Design review of a minibinder against a Lactobacillus Txe/YoeB family toxin

The target is a Txe/YoeB family addiction module toxin from Lactobacillus, or possibly one domain of it: MDLIWTDRAWNEYLTWYSKGESKIVKRINKLIEDIKRHPYTGIGRPEGMQKDSQHRWARRVTHSDRLVYCIEDHRLVIYSCMTHYEGFKNDK

The starting design is an 86-residue minibinder: MSLKKLFILLVGEGVDAFIERLKEVIEELGLPIKLKIQSLVEADGEKDAEVDAIAESEEDLRTLIERVKENPPEGVEIVDEKIKDQ

Predicted starting complex, target first:
């Protein structure tokens, strides 16, 4: 399965790396490998984004950050890995 | 009266031992802390857990986590920890 990064996701990944957040980078890498094996189950509490026309999913990176992804045409597309909302929480 | 929550994200083979150590410290020190295991999964040899520790005192939450960090179980990393108001 090919891995594709949007520009946003790649810049966020590089930002984690440049900040010396090696534990976070390692976490993201493990989440990606787990997604390739089990797209919708596994580590990081995978959750489908409600009412999302692109059918995107999220896995938890930290208390506030999420890895947002989608599977299309046998490709794993990473849309973001650093979120500035707490943001894939439901209401509340 | 305001509750505080310590969120802990744990990764590694020592996750279960870390959780047991948290319980031991709470009991040893008589801390008025409630633990909730929000997630504990293993997939393809990868194990992680999300644990909430809930207390009225932020100081008690810090005492708990700092005590465990003094002699942590092997094979586990704390990827994230955060204290927030409930």
């Amino acid at each position: 399965m090919d891995l594709i990064w949007t520009d946003r996701a790649w810049n966020e990944y590089l930002t984690w790396y440049s900040k010396g957040e090696s534990k976070i980078v390692k976490r993201i890498n493990k989440l990606i490998e787990d997604i390739k094996r089990h797209p919708y189950t596994g580590i990081g509490r995978p959750e489908g984004m409600q009412k999302d026309s692109q059918h995107r999913w999220a896995r938890r990176v930290t208390h506030s950050d999420r890895l947002v992804y989608c599977i299309e045409d046998h490709r794993l597309v990473i849309y973001s890995c650093m979120t500035h909302y707490e943001g894939f929480k439901n209401d509340k | 009266m305001s509750l505080k929550k310590l969120f802990i994200l744990l990764v590694g083979e020592g996750v279960d031992a870390f959780i047991e150590r948290l319980k031991e410290v709470i009991e040893e020190l008589g801390l008025p802390i409630k633990l909730k295991i929000q997630s504990l999964v293993e997939a393809d040899g990868e194990k992680d857990a999300e644990v909430d520790a809930i207390a009225e005192s932020e100081e008690d939450l810090r005492t708990l986590i700092e005590r465990v960090k003094e002699n942590p179980p092997e094979g586990v990393e704390i990827v994230d920890e955060k204290i927030k108001d409930q």

The site on the target combines helical residues (K23, I24, K26, R27, K30, E33, D34 and R37), a loop from G42 to R45, and the strand residue R60 with the loop residues V61, T62 and H63 after it. It is rich in positive charge, and the binder meets it mainly with side chains from four strands. All structures and effects on binding described here are computed, not measured. Each step makes one change to the current lead, the best design up to that point.

Step 1, D48M, is predicted to impair binding severely. On the binder's third strand, D48 forms a salt bridge with target R27 and rests against target I43. With methionine there, the model finds no reliable placement for the binder. A long, nonpolar side chain probably suits this partly charged spot poorly.

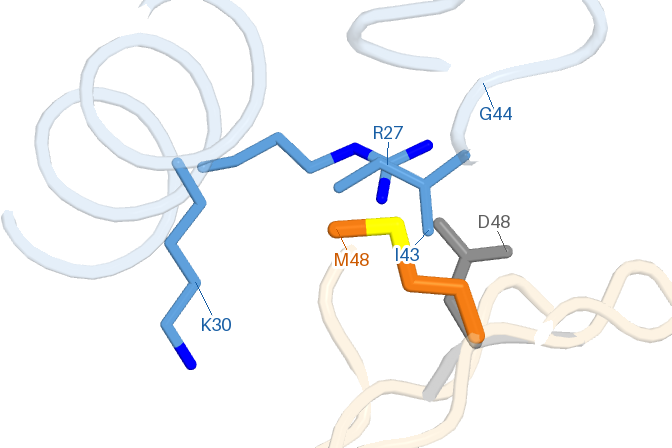
D48M, with the variant laid onto the earlier pose, showing the old side chain in gray, the new one in orange, and target R27, K30, I43 and G44 in blue. Dashes in these pictures mark polar contacts in a single prediction; a bond that most other predictions lack is treated as absent in the text.

In step 2, D80H makes the design far less likely to bind, by the model. D80, on the fourth strand, lies against target T62 and H63 and hydrogen bonds to both the backbone and the side chain of H63. The variant cannot be placed with confidence, which suggests that a bulkier ring cannot reproduce the bonding geometry of the small carboxylate.

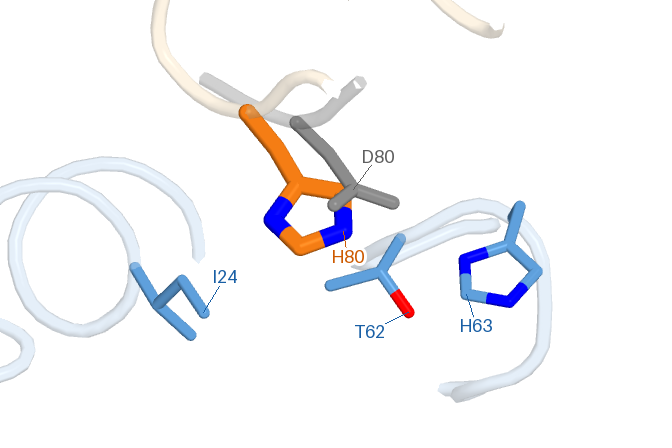
D80H beside target I24, T62 and H63.

Step 3 tries L9V, and predicted binding is badly impaired. L9 reaches from the first strand to lean on target R27, whereas the valine variant has no dependable bound arrangement. Arginine has a hydrocarbon stem that nonpolar groups can cover, and valine may be too short to do so.

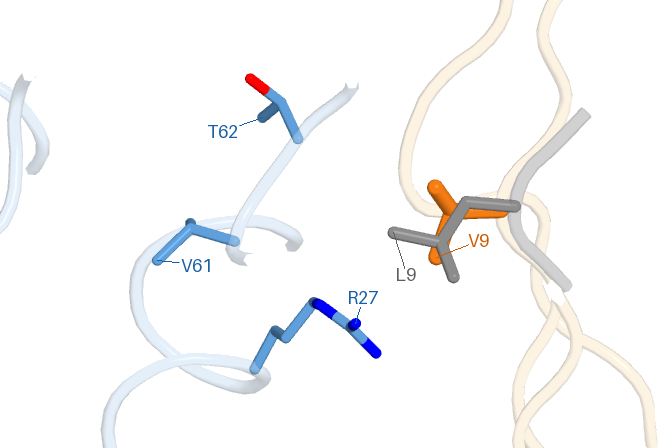
L9V with target R27, V61 and T62.

Step 4, E77K, leaves predicted binding about the same. E77, on the fourth strand, has a salt bridge to target K26; lysine makes no lasting contact, while binder V41 picks up target G42. That salt bridge appears dispensable, and the change is not kept.

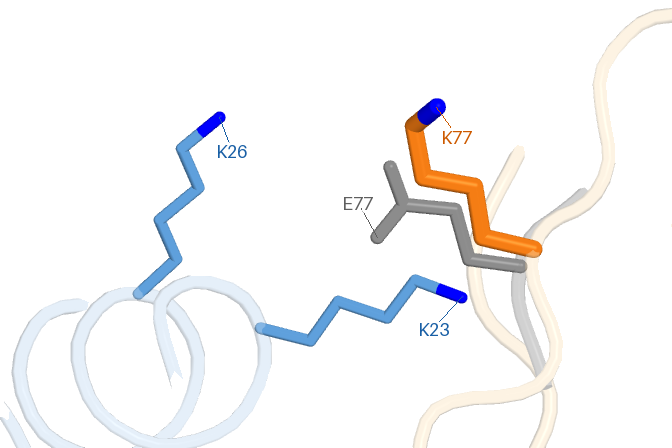
E77K near target K23 and K26.

With E46Y in step 5, the design is about as likely to bind as before, by the model. E46, on the third strand, pairs with the charge of target K30 and touches target I43. Tyrosine lies against both without the salt bridge, and binder V41 and E50 gain packing on target G42 and R60, respectively. The added packing may offset the lost charge pair. The current lead keeps E46.

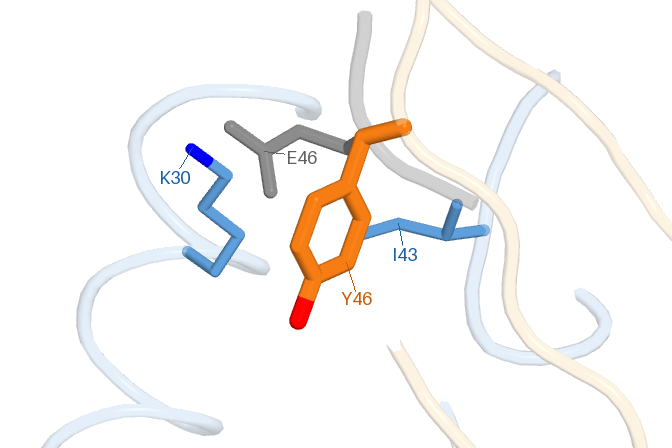
E46Y with target K30 and I43.

Step 6 brings A43R, which is predicted to impair binding. On the second strand, binder A43 only grazes target D34, H38, G42 and I43. Arginine settles against target H38 and G42 and hydrogen bonds to target T41. These closer contacts do not explain the loss, though a large cation may be costly near a positive surface.

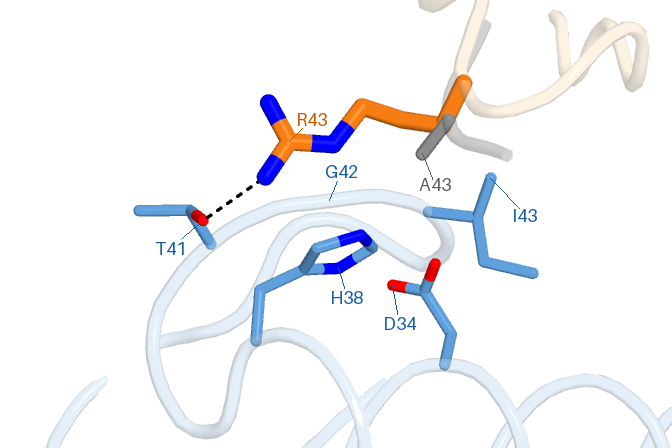
Binder A43R among target D34, H38, T41, G42 and I43.

V79E, in step 7, is predicted to impair binding greatly. V79 sits on the fourth strand against target R27, and with glutamate the model cannot settle on a complex. An acid might seem a natural partner for arginine, but this position seems to need nonpolar contact, and valine also favors strand structure more than glutamate does.

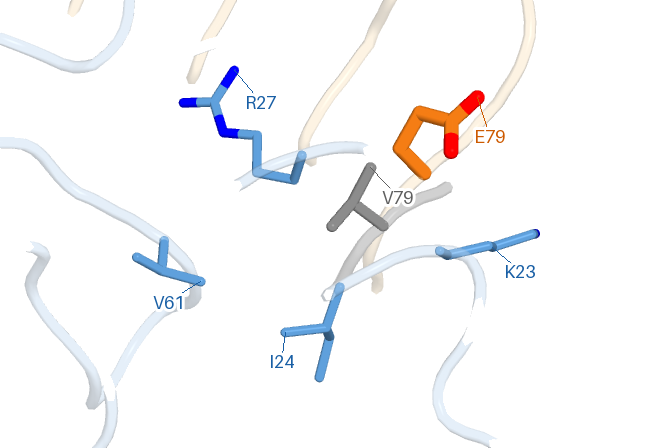
V79E with target K23, I24, R27 and V61.

Step 8, D48N, is predicted to improve binding. Asparagine keeps the contact with target I43 but gives up the salt bridge to target R27, which now pairs with binder E50. Binder Q38 also gains contact with target R45, and binder V41 with target G42. Unlike methionine, asparagine preserves the size and polarity of aspartate, so it plausibly fits the same space while freeing R27 for another partner. This variant becomes the current lead.

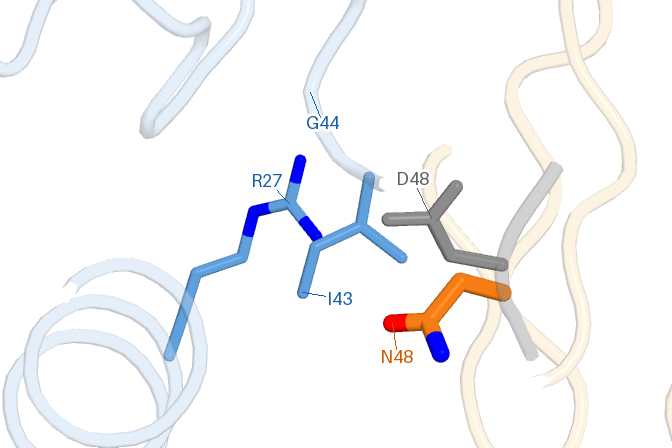
D48N beside target R27, I43 and G44.

After E77R in step 9, the design is much less likely to bind, by the model. In the current lead, E77 rests against target K23; with arginine, no trustworthy complex emerges. Repulsion from target K23 and K26 is conceivable, but lysine was tolerated here in the starting design, so charge alone is not the explanation. The contacts do not show whether arginine's shape or the D48N background makes the difference.

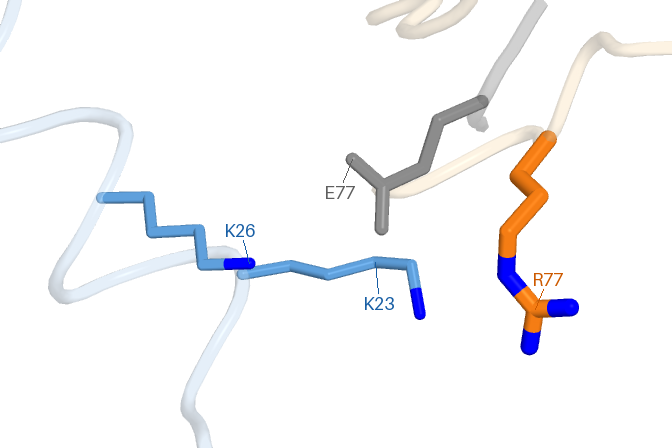
E77R near target K23 and K26.

Step 10 makes the change Q38R, with no appreciable effect on predicted binding. Binder Q38, on the second strand, lies against target R45, and arginine does the same despite the like charge. A long, flexible side chain can perhaps hold that contact while turning its tip away. The current lead retains glutamine.

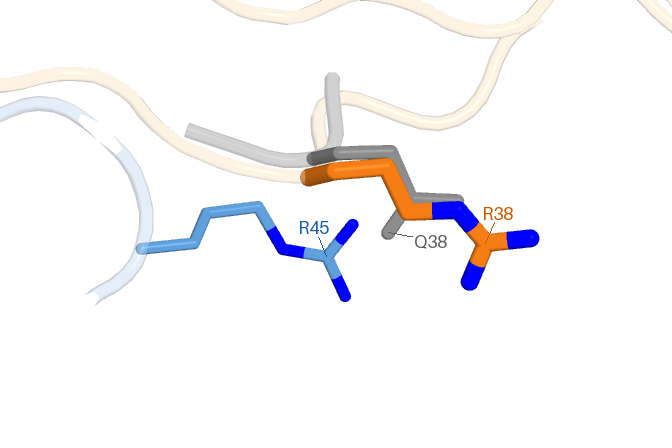
Binder Q38R beside target R45.

In step 11, F7Q is predicted to impair binding sharply. F7, on the first strand, sits against target H63. Glutamine still touches that histidine, but binder Q38 loses target R45, binder E50 loses its salt bridge to target R27, and binder E77 leaves target K23. The aromatic ring may therefore help seat the whole sheet.

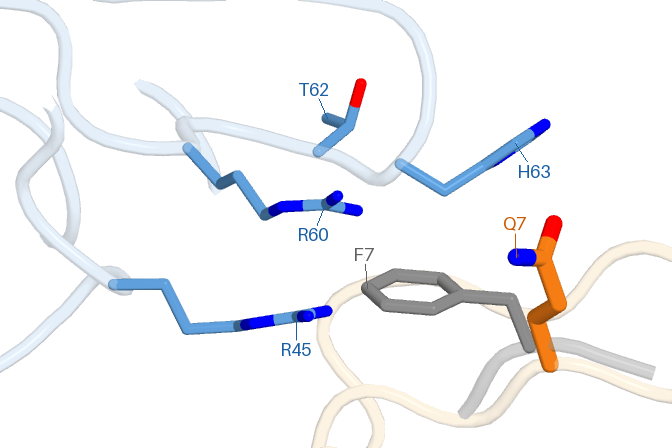
F7Q with target R45, R60, T62 and H63.

Step 12, E50W, leaves the design far less likely to bind, by the model. From the third strand, E50 forms salt bridges with target R27, R45 and R60 and also lies along R45. The tryptophan variant has no convincing bound position, most likely because a bulky, neutral ring replaces the charge that ties these arginines to the binder.

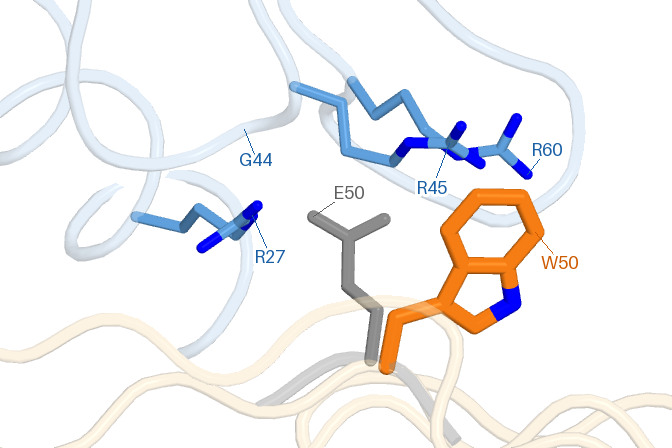
E50W among target R27, G44, R45 and R60.

Q38D follows in step 13 and is predicted to impair binding. Where glutamine lay against target R45, aspartate hardly reaches it. Binder E50 also loses its salt bridge to R45, although binder F7 gains contact with target R60. Since glutamine and arginine both serve here, reach seems to matter more than opposite charge.

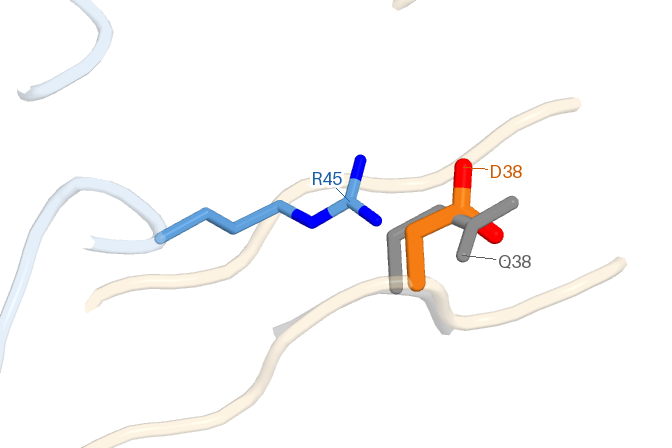
Binder Q38D beside target R45.

Step 14 introduces L9E, and predicted binding is heavily impaired. Leucine's contact with target R27 gives way to a complex the model cannot place reliably. Taken with L9V, this suggests that the position needs both the length and the nonpolar character of leucine.

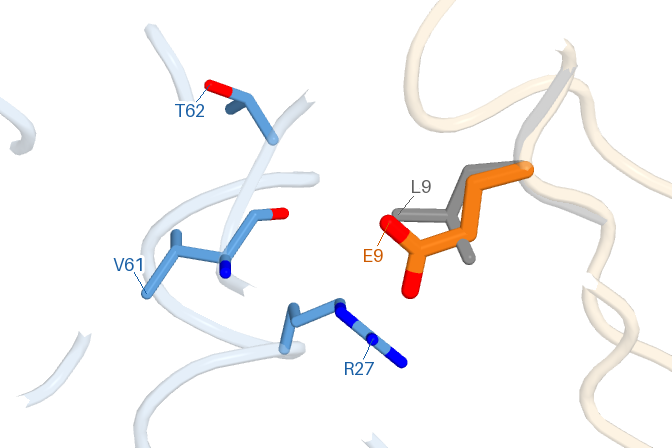
L9E, with the variant laid onto the earlier pose, near target R27, V61 and T62.

With K82H in step 15, the design is more likely to bind, by the model. K82, on the fourth strand, rests on target H63; histidine keeps that contact and adds a hydrogen bond to it. The new bond is a likely source of the gain, and shedding a positive charge near a basic target may also help. K82H joins D48N in the current lead.

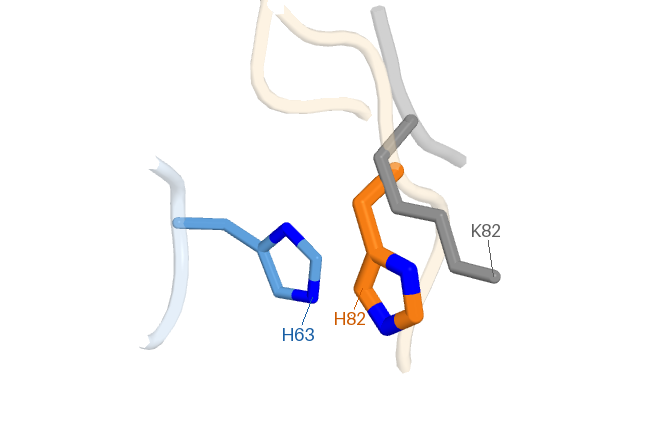
K82H beside target H63.

Step 16, E42D, is predicted to impair binding. Binder E42, on the second strand, has no persistent partner, whereas aspartate forms a salt bridge with target K30 and touches target I43. Binder L40 gains target G42 and I43, and binder A43 gains a backbone hydrogen bond to target D34. In exchange, binder S39 loses target R45, binder V41 loses target G42, and binder D44 loses its salt bridge to target R37. The binder seems to shift into a less favorable position despite the new contacts.

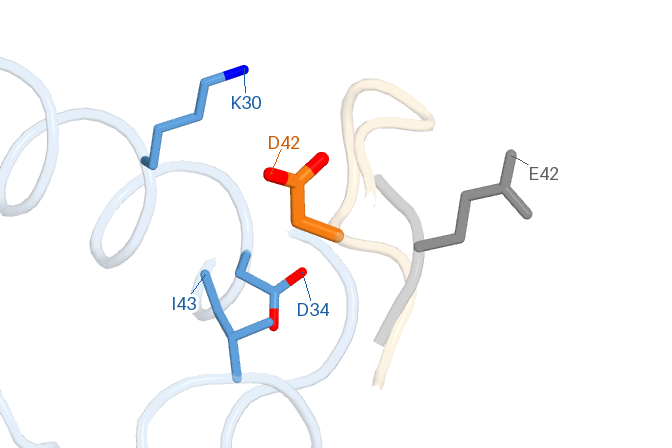
Binder E42D, with the old binder laid onto the new pose, near target K30, D34 and I43.

In step 17, F7E makes the design much less likely to bind, by the model. Phenylalanine lies against target H63, which glutamate only brushes. As with glutamine, a flexible polar side chain appears unable to replace the flat aromatic surface, even when its charge complements the site.

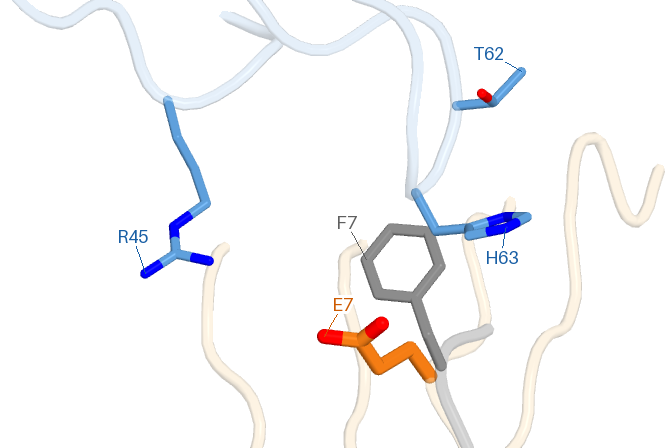
F7E with target R45, T62 and H63.

Step 18 tries N48M, which is predicted to impair binding severely. In the current lead, N48 hydrogen bonds to target R27 and touches target I43; methionine instead lies against target R27 and K30. Binder S39, V41 and D44 lose their respective contacts with target R45, G42 and R37. Binder D52 gains a salt bridge to target R45, but binder K5 comes close to the like charges of target R45 and R60. Together with step 1, this points to a need for a short polar residue.

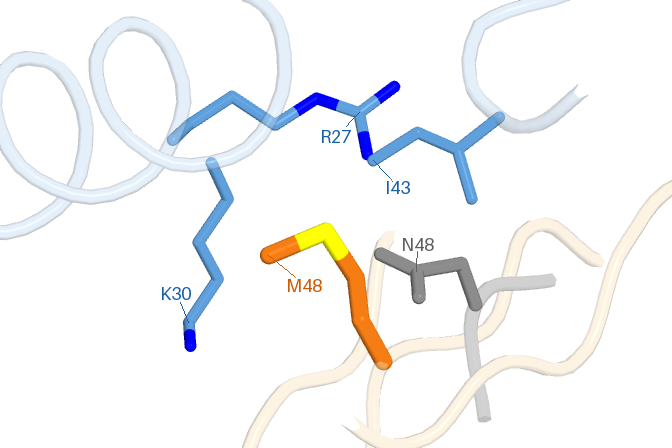
N48M with target R27, K30 and I43.

S39Y, in step 19, is predicted to impair binding greatly. S39, on the second strand, sits against target R45, and the tyrosine variant yields no credible bound arrangement. There may simply be too little room for a large ring.

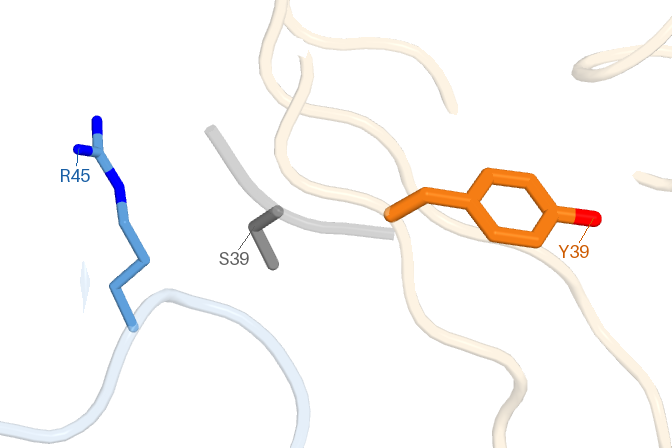
S39Y, with the variant laid onto the earlier pose, beside target R45.

The best design overall is D48N+K82H, which by the model is far more likely to bind than the start and has a confidently predicted interface: MSLKKLFILLVGEGVDAFIERLKEVIEELGLPIKLKIQSLVEADGEKNAEVDAIAESEEDLRTLIERVKENPPEGVEIVDEHIKDQ

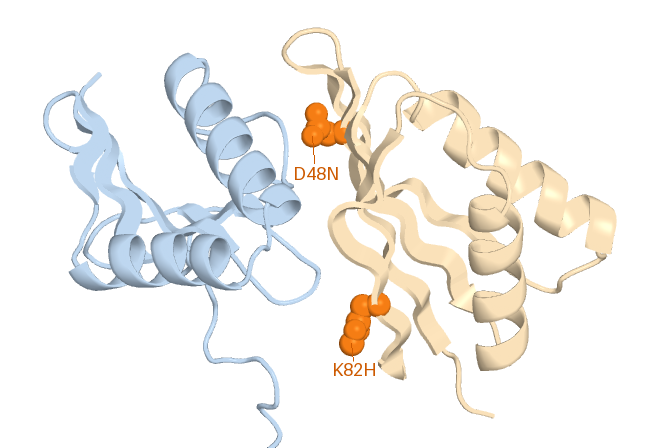
The final complex, with the target in pale blue, the binder in pale orange, and the side chains changed by D48N+K82H as orange spheres.

The predictions favor a binder that engages the target's arginines R27, R45 and R60 together with its H63. On the arginine side, they favor glutamate at binder position 50 to bridge the cluster, and a short, neutral, polar asparagine at 48 to touch target I43 and hydrogen bond to target R27. Nearby, they favor nonpolar leucine at binder position 9 and valine at 79, a small residue such as serine at 39, and glutamine or arginine at 38 to reach target R45. Around target H63, they favor an aromatic ring at binder position 7, aspartate at 80 to bond with backbone and side chain, and histidine at 82 for a further hydrogen bond.

The predictions argue against adding acids merely because the site is basic, as binder positions 7, 9, 38 and 79 show. They also disfavor the bulkier replacements tried at binder positions 39, 43, 48, 50 and 80, and shortening the side chain at 9 or 42. Binder position 46 accepts tyrosine and 77 accepts lysine in the starting design, both without predicted gain, but arginine at 77 is strongly disfavored alongside D48N. A new contact appears most useful when it leaves the existing hold on the target's arginines and H63 intact.